# A minibinder against a Flammeovirga Hpt domain

The binder covers a largely helical face of an Hpt domain-containing protein from Flammeovirga. Nonpolar side chains fill the middle of this surface, and charged and polar ones line its edges. The binder is a helical protein of 68 residues that meets the target mainly through its first two helices. All structures and outcomes here are model predictions, and experiments might show something different.

Target sequence: MDTLFFKTYSSIPLLKQNVWLKFKTFAREDQLKLLIETFGNDVHDLVDATRQGIAQNSKMKVKRSLHTLKGMAATVGASRLQFIAQKAESLDPQLIRKNHLIEEIEKCGNASVKEMNNS

Starting binder: MNFYGLLFRAFEIMAESVEDEEDFDFVISAMEKIVKYLEEQGDYEVAEYYKERIEEIKEEFKERQKSQ

A model of the two together, with the target as the first chain:
Amino acid sequence: MDTLFFKTYSSIPLLKQNVWLKFKTFAREDQLKLLIETFGNDVHDLVDATRQGIAQNSKMKVKRSLHTLKGMAATVGASRLQFIAQKAESLDPQLIRKNHLIEEIEKCGNASVKEMNNS
Amino acid sequence: MNFYGLLFRAFEIMAESVEDEEDFDFVISAMEKIVKYLEEQGDYEVAEYYKERIEEIKEEFKERQKSQ
Repeated sequence: MDTLFFKTYSSIPLLKQNVWLKFKTFAREDQLKLLIETFGNDVHDLVDATRQGIAQNSKMKVKRSLHTLKGMAATVGASRLQFIAQKAESLDPQLIRKNHLIEEIEKCGNASVKEMNNS
Repeated sequence: MNFYGLLFRAFEIMAESVEDEEDFDFVISAMEKIVKYLEEQGDYEVAEYYKERIEEIKEEFKERQKSQ
């Protein structure tokens, strides 16, 4: 991954502000709390599935888990996570490993959840 | 309940609360995106149920706008 990728990635907000402002304004607090918790747990599970796919050198398994992660991030407005999952989904598993993208995806997921709870 | 179910429910509650058409259209578009992802996963019965809910919610919004 080059410097341009990192600059672009870092410039993308963790959350789409228009979506999360609406959640904070209009969603029931108990439902939103459960949604955030479930999102965090599912991200963790998908990161683990991706790690397993990389360890098995299974392009199909890695693509499946990252495609699912991309979809979840897109629907909840986690725009930075969506971006890196989409980029990683198209890569060979060994390039994902070599560039430490799964660690970055995990960090991004954790940061997104923290922002959901604070914003 | 799974992630998409919780998310769809959150948007349902939001749709009942929003007052202007722009906010409503945004929420509906988000719910339709969930339907699209459910269809991609092969969850066609759930996706069809959510499509029907979206149409009911649209009718409820129209009725609310008449009362305003």

Each mutant is made from the parent, the best design so far, and compared with it.

## The first helix and its neighbours

The predicted effect of Y4F, D20N and Q41L is reduced target engagement, so the parent stays. Binder Y4 hydrogen-bonds to the backbone of target M72 and rests against M72 and T75. Phenylalanine lies against G71 and M72 but has no hydroxyl for that bond, a plausible cost. Binder L41 picks up contacts with target R64, H67 and T68, while position 20 stays out of contact.

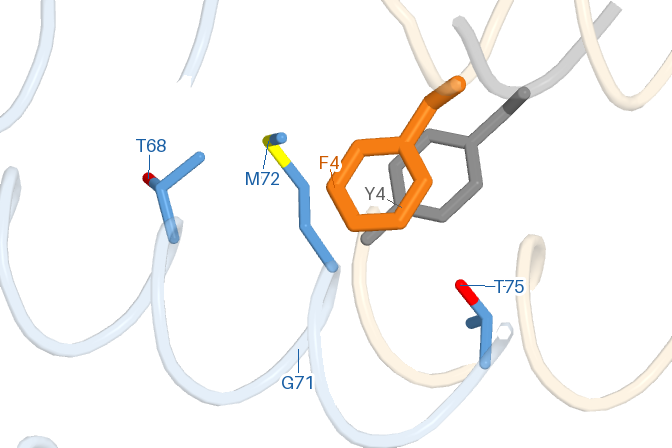
Binder Y4F near target T68, G71, M72 and T75, with the old side chain gray, the new one orange and target residues blue. Here and below, any dashes link polar atoms that lie close in one sampled model; the description keeps to bonds found in a majority of the models.

Due to A30R and K33I, the modelled interaction is undermined, and the pair is dropped. Binder R30 reaches the backbone of target A74, where alanine had no steady contact. I33 keeps lysine's contact with target T75 and removes a positive charge near target K16. Both look favorable locally, though binder Y4, M14 and S17 each lose some packing.

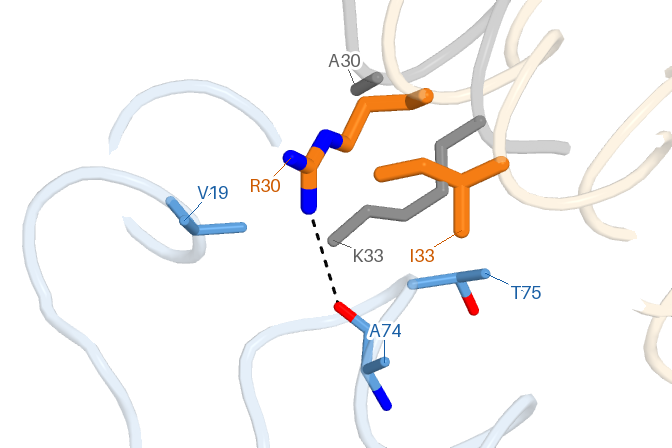
Binder K33I and A30R with target V19, A74 and T75.

Our model estimates that L7P with S17Y greatly diminishes binding, and it cannot place this mutant reliably. In the parent, binder L7 sits among target F23, L35, T75 and V76, and S17 touches target F26. Proline probably disturbs the first helix, although the bulky tyrosine may contribute.

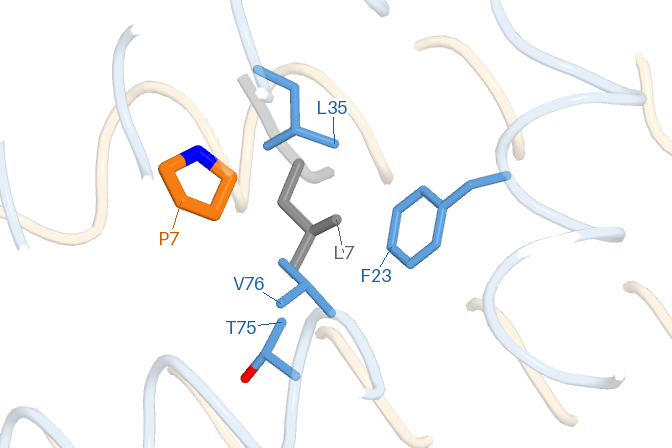
Binder L7P with target F23, L35, T75 and V76.

Following F3I, V18F and E40D, the complex shows severely impaired predicted binding, again with no dependable pose. In the parent, binder F3 lies against target L35, F39, M72 and V76, V18 meets target F26, and E40 grazes target H67. The damage cannot be traced to any one of them.

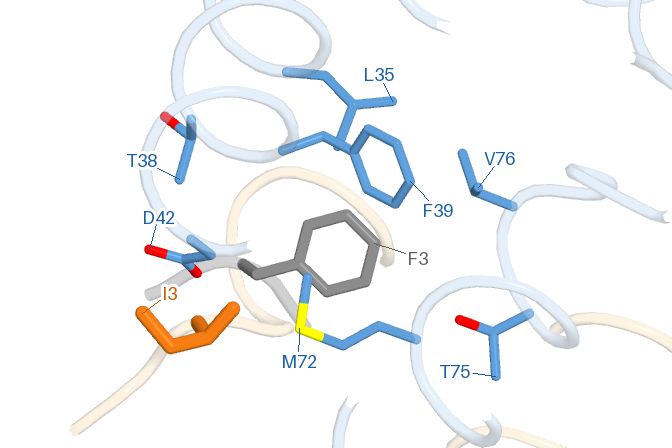
Binder F3I, laid onto the parent's pose, with target L35, T38, F39, D42, M72, T75 and V76.

With Y4F and S67A, computed target engagement is reduced, and the starting design remains the parent. Binder position 67 is away from the interface, while F4 again gives up the hydrogen bond to the backbone of target M72. New bonds from binder E40 and Q41 to target H67 and T68 do not appear to compensate, which points toward the tyrosine hydroxyl being useful.

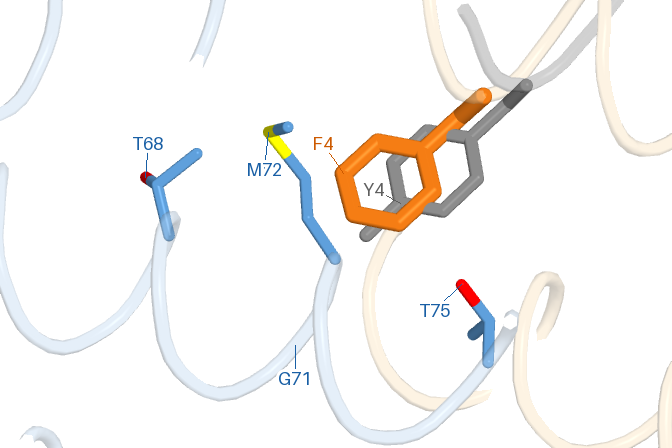
Binder Y4F with target T68, G71, M72 and T75.

Due to F3R, M14L and E52K, the predicted interaction is reinforced, and this mutant becomes the parent. Binder R3 leaves the nonpolar patch that F3 occupied, and position 52 has no steady contact before or after. L14 keeps methionine's contacts with target F23, F26 and A27, trading K22 for Q31.

The pose also shifts. Binder Y4 gains a hydrogen bond to the backbone of target T68, A10 meets target L34, and L6 leaves target L34 and L35. The benefit may come from this new seating, but no single mutation can be credited.

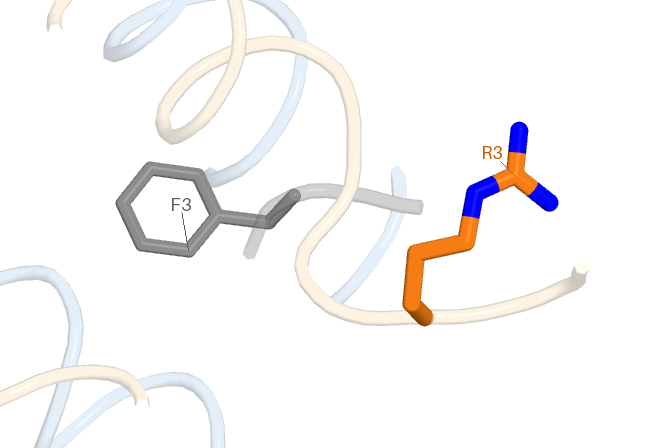
Binder F3R, with the old binder laid onto the new pose and no target residue close enough to draw.

## Where the two helices meet the target

Our model estimates that G5Y, A30Y and E40T sharply diminish binding, so they are discarded. Binder Y5 finds no steady partner. Y30 presses against target V19, F23 and T75, where alanine only brushed the latter two, and T40 hydrogen-bonds to target H67 in place of glutamate's packing. Binder F11 loses target T75, and D43 loses its salt bridge to target R64. The large ring at position 30 may displace better contacts.

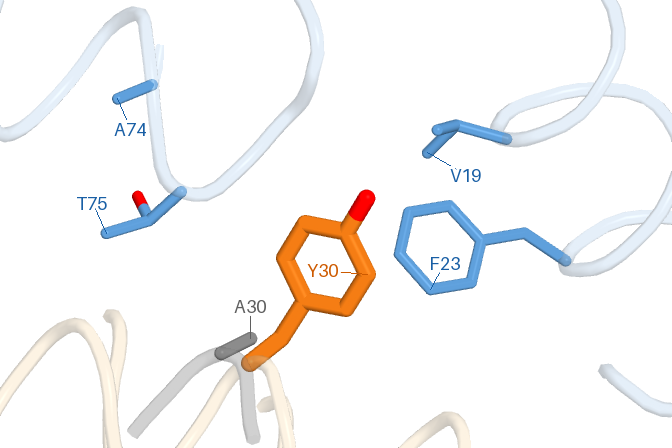
Binder A30Y with target V19, F23, A74 and T75.

Following L7V, A30Y and E40Q, predicted binding is severely impaired, and no trustworthy pose emerges. In the parent, binder L7 rests on target M72, A30 lies just within reach of F23 and T75, and E40 rests on H67. Valine is shorter than leucine and less suited to a helix, but the recurring Y30 is also a suspect.

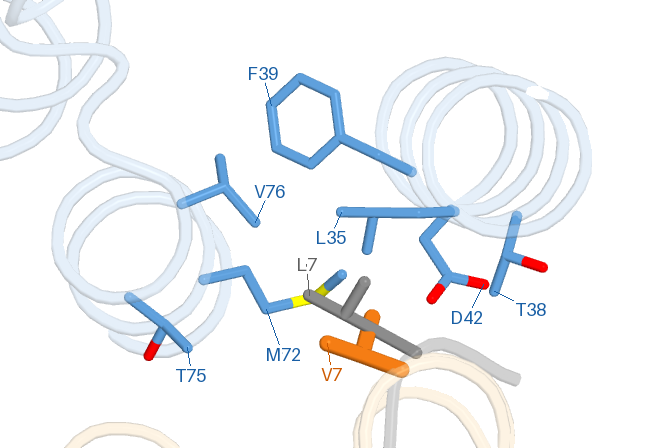
Binder L7V with target L35, T38, F39, D42, M72, T75 and V76.

The computed effect of L14K, V18R and D23E is greatly reduced engagement, with the binder's placement left uncertain. The parent's L14 and V18 both touch target F26, and its D23 pairs with target K22. Putting positive charges against this mostly nonpolar patch, close to target K22 and R28, is probably costly.

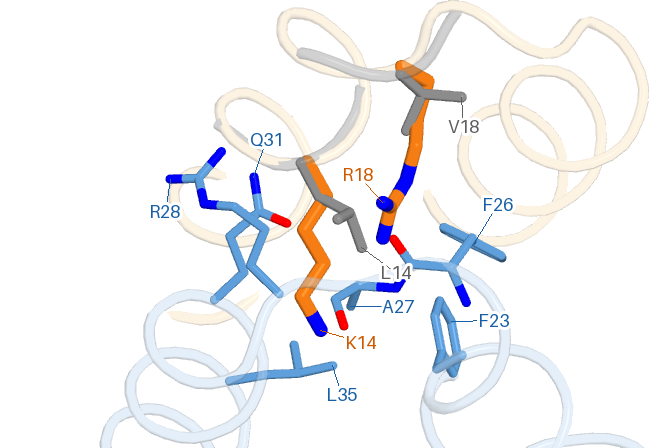
Binder L14K and V18R, laid onto the parent's pose, with target F23, F26, A27, R28, Q31 and L35.

## The aromatic patch

Due to L14I, F26Y and E40D, the modelled interaction is badly undermined, and the parent is kept. Binder I14 no longer reaches target F23. The binder's F26 lies against target V19, K22, F23 and F26, and tyrosine loses the last of these. The shorter D40 only grazes target H67. Each mutation is conservative, yet each loosens a contact.

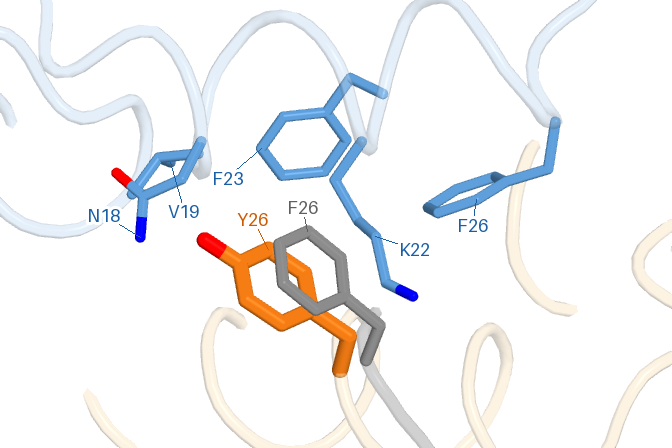
Binder F26Y with target N18, V19, K22, F23 and F26.

Our model estimates that L14F with V27T greatly diminishes binding, and neither is retained. Binder F14 keeps all of leucine's partners and adds target L35. However, the more polar T27 scarcely meets target F26, which valine packed against, and the binder's own F26 loses that ring too. The extra bulk at position 14 may come at the expense of the neighbouring fit.

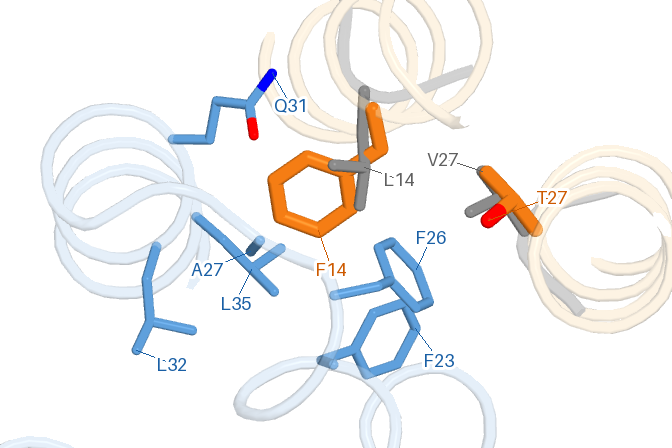
Binder L14F and V27T with target F23, F26, A27, Q31, L32 and L35.

Following L6Q, F26Y and E40S, the complex shows impaired predicted binding, and the parent stands. Binder Q6 sits closer to target T38 than leucine did, and S40 swaps packing on target H67 for a hydrogen bond. Y26 keeps target K22, F23 and F26 but loses V19. Its hydroxyl may fit poorly in this largely nonpolar site.

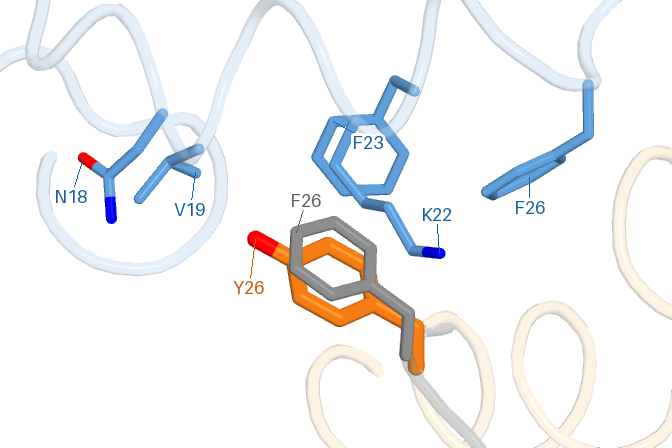
Binder F26Y with target N18, V19, K22, F23 and F26.

With L6K, F26D and A30M, predicted engagement is sharply reduced, so the mutant is set aside. Binder D26 forms a salt bridge with target K22 but gives up the ring's packing, probably a poor exchange. M30 leans on target F23, and K6, like leucine, only skims target T38. Farther along, binder E40 and D43 lose target H67 and R64.

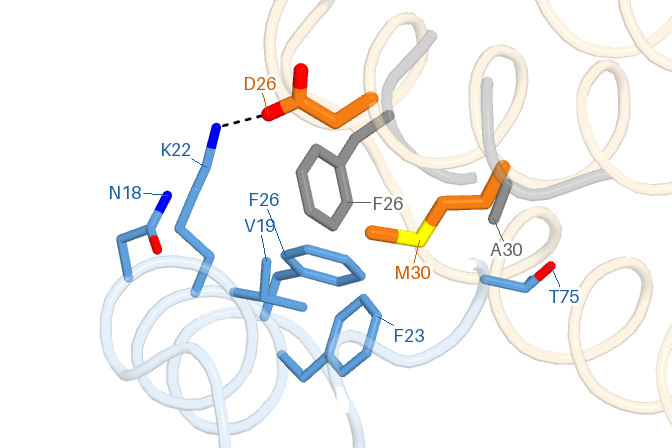
Binder F26D and A30M with target N18, V19, K22, F23, F26 and T75.

Due to A10L, F26Y and A30R, the computed interaction is undermined, and the parent is unchanged. Binder L10 adds target T38 to alanine's contacts with L34 and L35. Y26 keeps the ring's partners and hydrogen-bonds to the backbone of target V19, while R30 settles against target F23 and T75. These added contacts do not explain the decline.

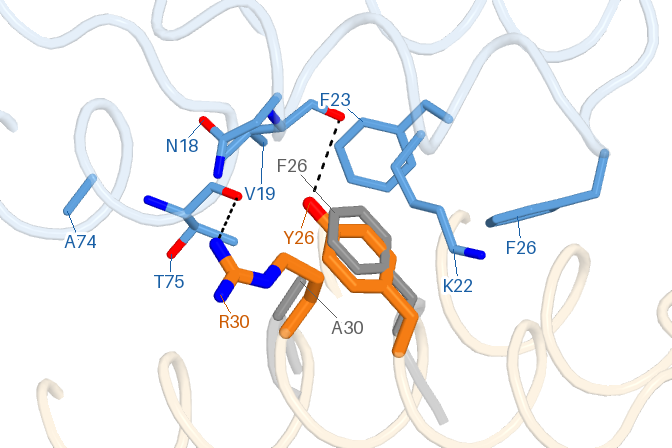
Binder F26Y and A30R with target N18, V19, K22, F23, F26, A74 and T75.

## The central patch and its polar rim

Our model estimates that F11I, E22D and I34L leave binding about the same, so they are not carried forward. Binder I11 loses phenylalanine's contact with target F23 and only brushes L35 and T75. Binder L34 packs more fully on T75 than isoleucine did, and binder position 22 remains marginal to target K22. The gain and loss may offset each other.

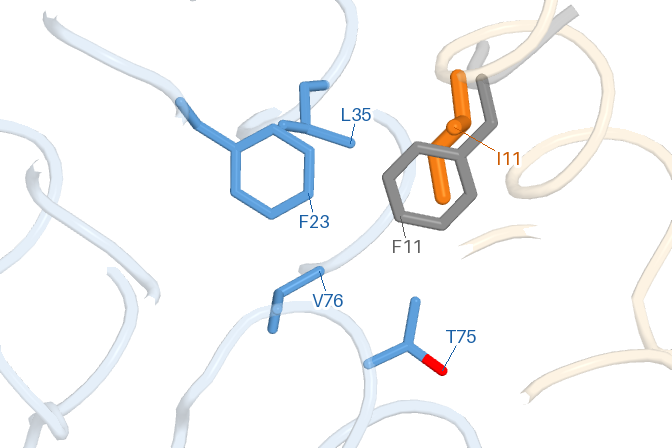
Binder F11I with target F23, L35, T75 and V76.

Following D23Y, F26L and D43K, predicted binding is severely impaired, and all three are dropped. Binder Y23 lies against target K22, F23 and F26 but cannot form aspartate's salt bridge to K22. L26 retains only K22 among the ring's partners, and K43 abandons the salt bridge to target R64. Losing charge pairing at both ends along with aromatic packing plausibly accounts for the fall.

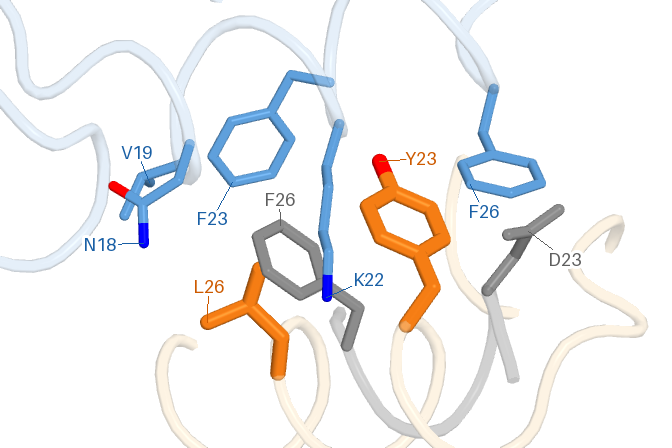
Binder F26L and D23Y with target N18, V19, K22, F23 and F26.

The predicted effect of S17D and K33I is greatly improved engagement, and this mutant becomes the parent. Binder D17 keeps serine's hydrogen bond to target Q31 and adds a salt bridge to R28. I33 packs against target A74 and T75, which lysine barely reached. Binder Q41 also gains a hydrogen bond to target H67, while V18 leaves target F26.

An acid beside arginine and a nonpolar side chain beside small methyl-bearing residues both make chemical sense. Still, K33I earlier fared worse alongside A30R in a different parent, so its own share is uncertain.

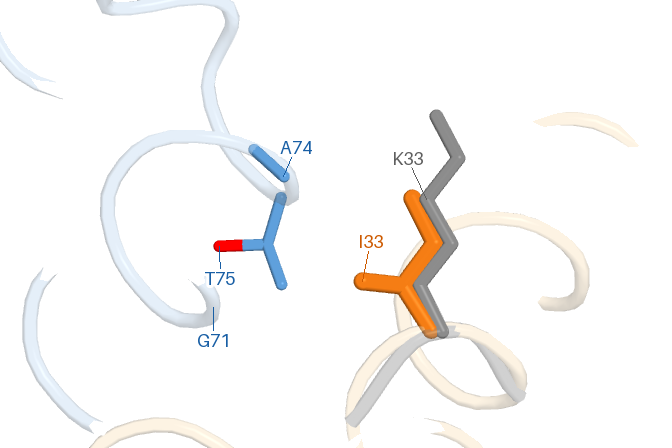
Binder K33I with target G71, A74 and T75.

Due to Y4F and I13E, the modelled interaction is undermined, and the parent stays. Binder F4 keeps target T68 and M72 and adds G71, but loses the hydrogen bond to the T68 backbone. Position 13 only skims target Q31 and L34 with either residue. The missing hydroxyl is again the likeliest cause, though Y4F is never tested alone.

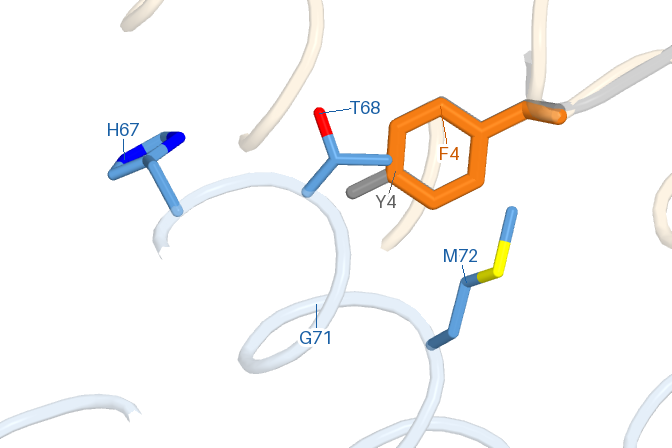
Binder Y4F with target H67, T68, G71 and M72.

## The whole interface

The best design carries F3R, M14L, S17D, K33I and E52K. It is predicted to bind far better than the start, with a confidently modelled interface.

Final binder: MNRYGLLFRAFEILAEDVEDEEDFDFVISAMEIIVKYLEEQGDYEVAEYYKKRIEEIKEEFKERQKSQ

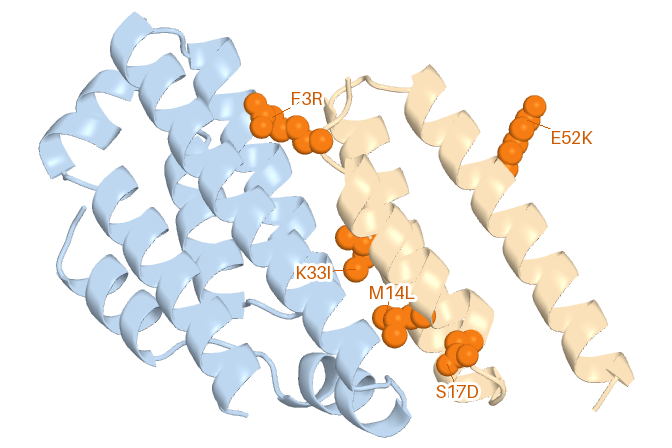
The final complex, with the target pale blue, the binder pale orange and side chains that differ from the start as orange spheres.

The predictions favor a well-fitted nonpolar centre. Binder L14 suits target F23, A27 and Q31, and binder F26 and V27 share the target's F26, with the phenylalanine also covering V19, K22 and F23. Binder L7 rests on target T38 and M72, A10 and F11 cover L35, and I33 and I34 cover T75. Binder positions 11 and 34 appear to tolerate other nonpolar residues, at least when changed together.

Around that centre, the predictions favor acids at binder positions 17, 23 and 43, facing target R28, K22 and R64. They also favor tyrosine at position 4, whose hydroxyl can reach the target backbone, and E40 and Q41 beside target H67.

The changes to avoid, judging from mutants that always combine several, are proline in the first helix, larger residues at position 30, loss of the Y4 hydroxyl, and replacement of binder L14, F26 or E40. Extra contacts alone often fail to improve predicted binding on this surface.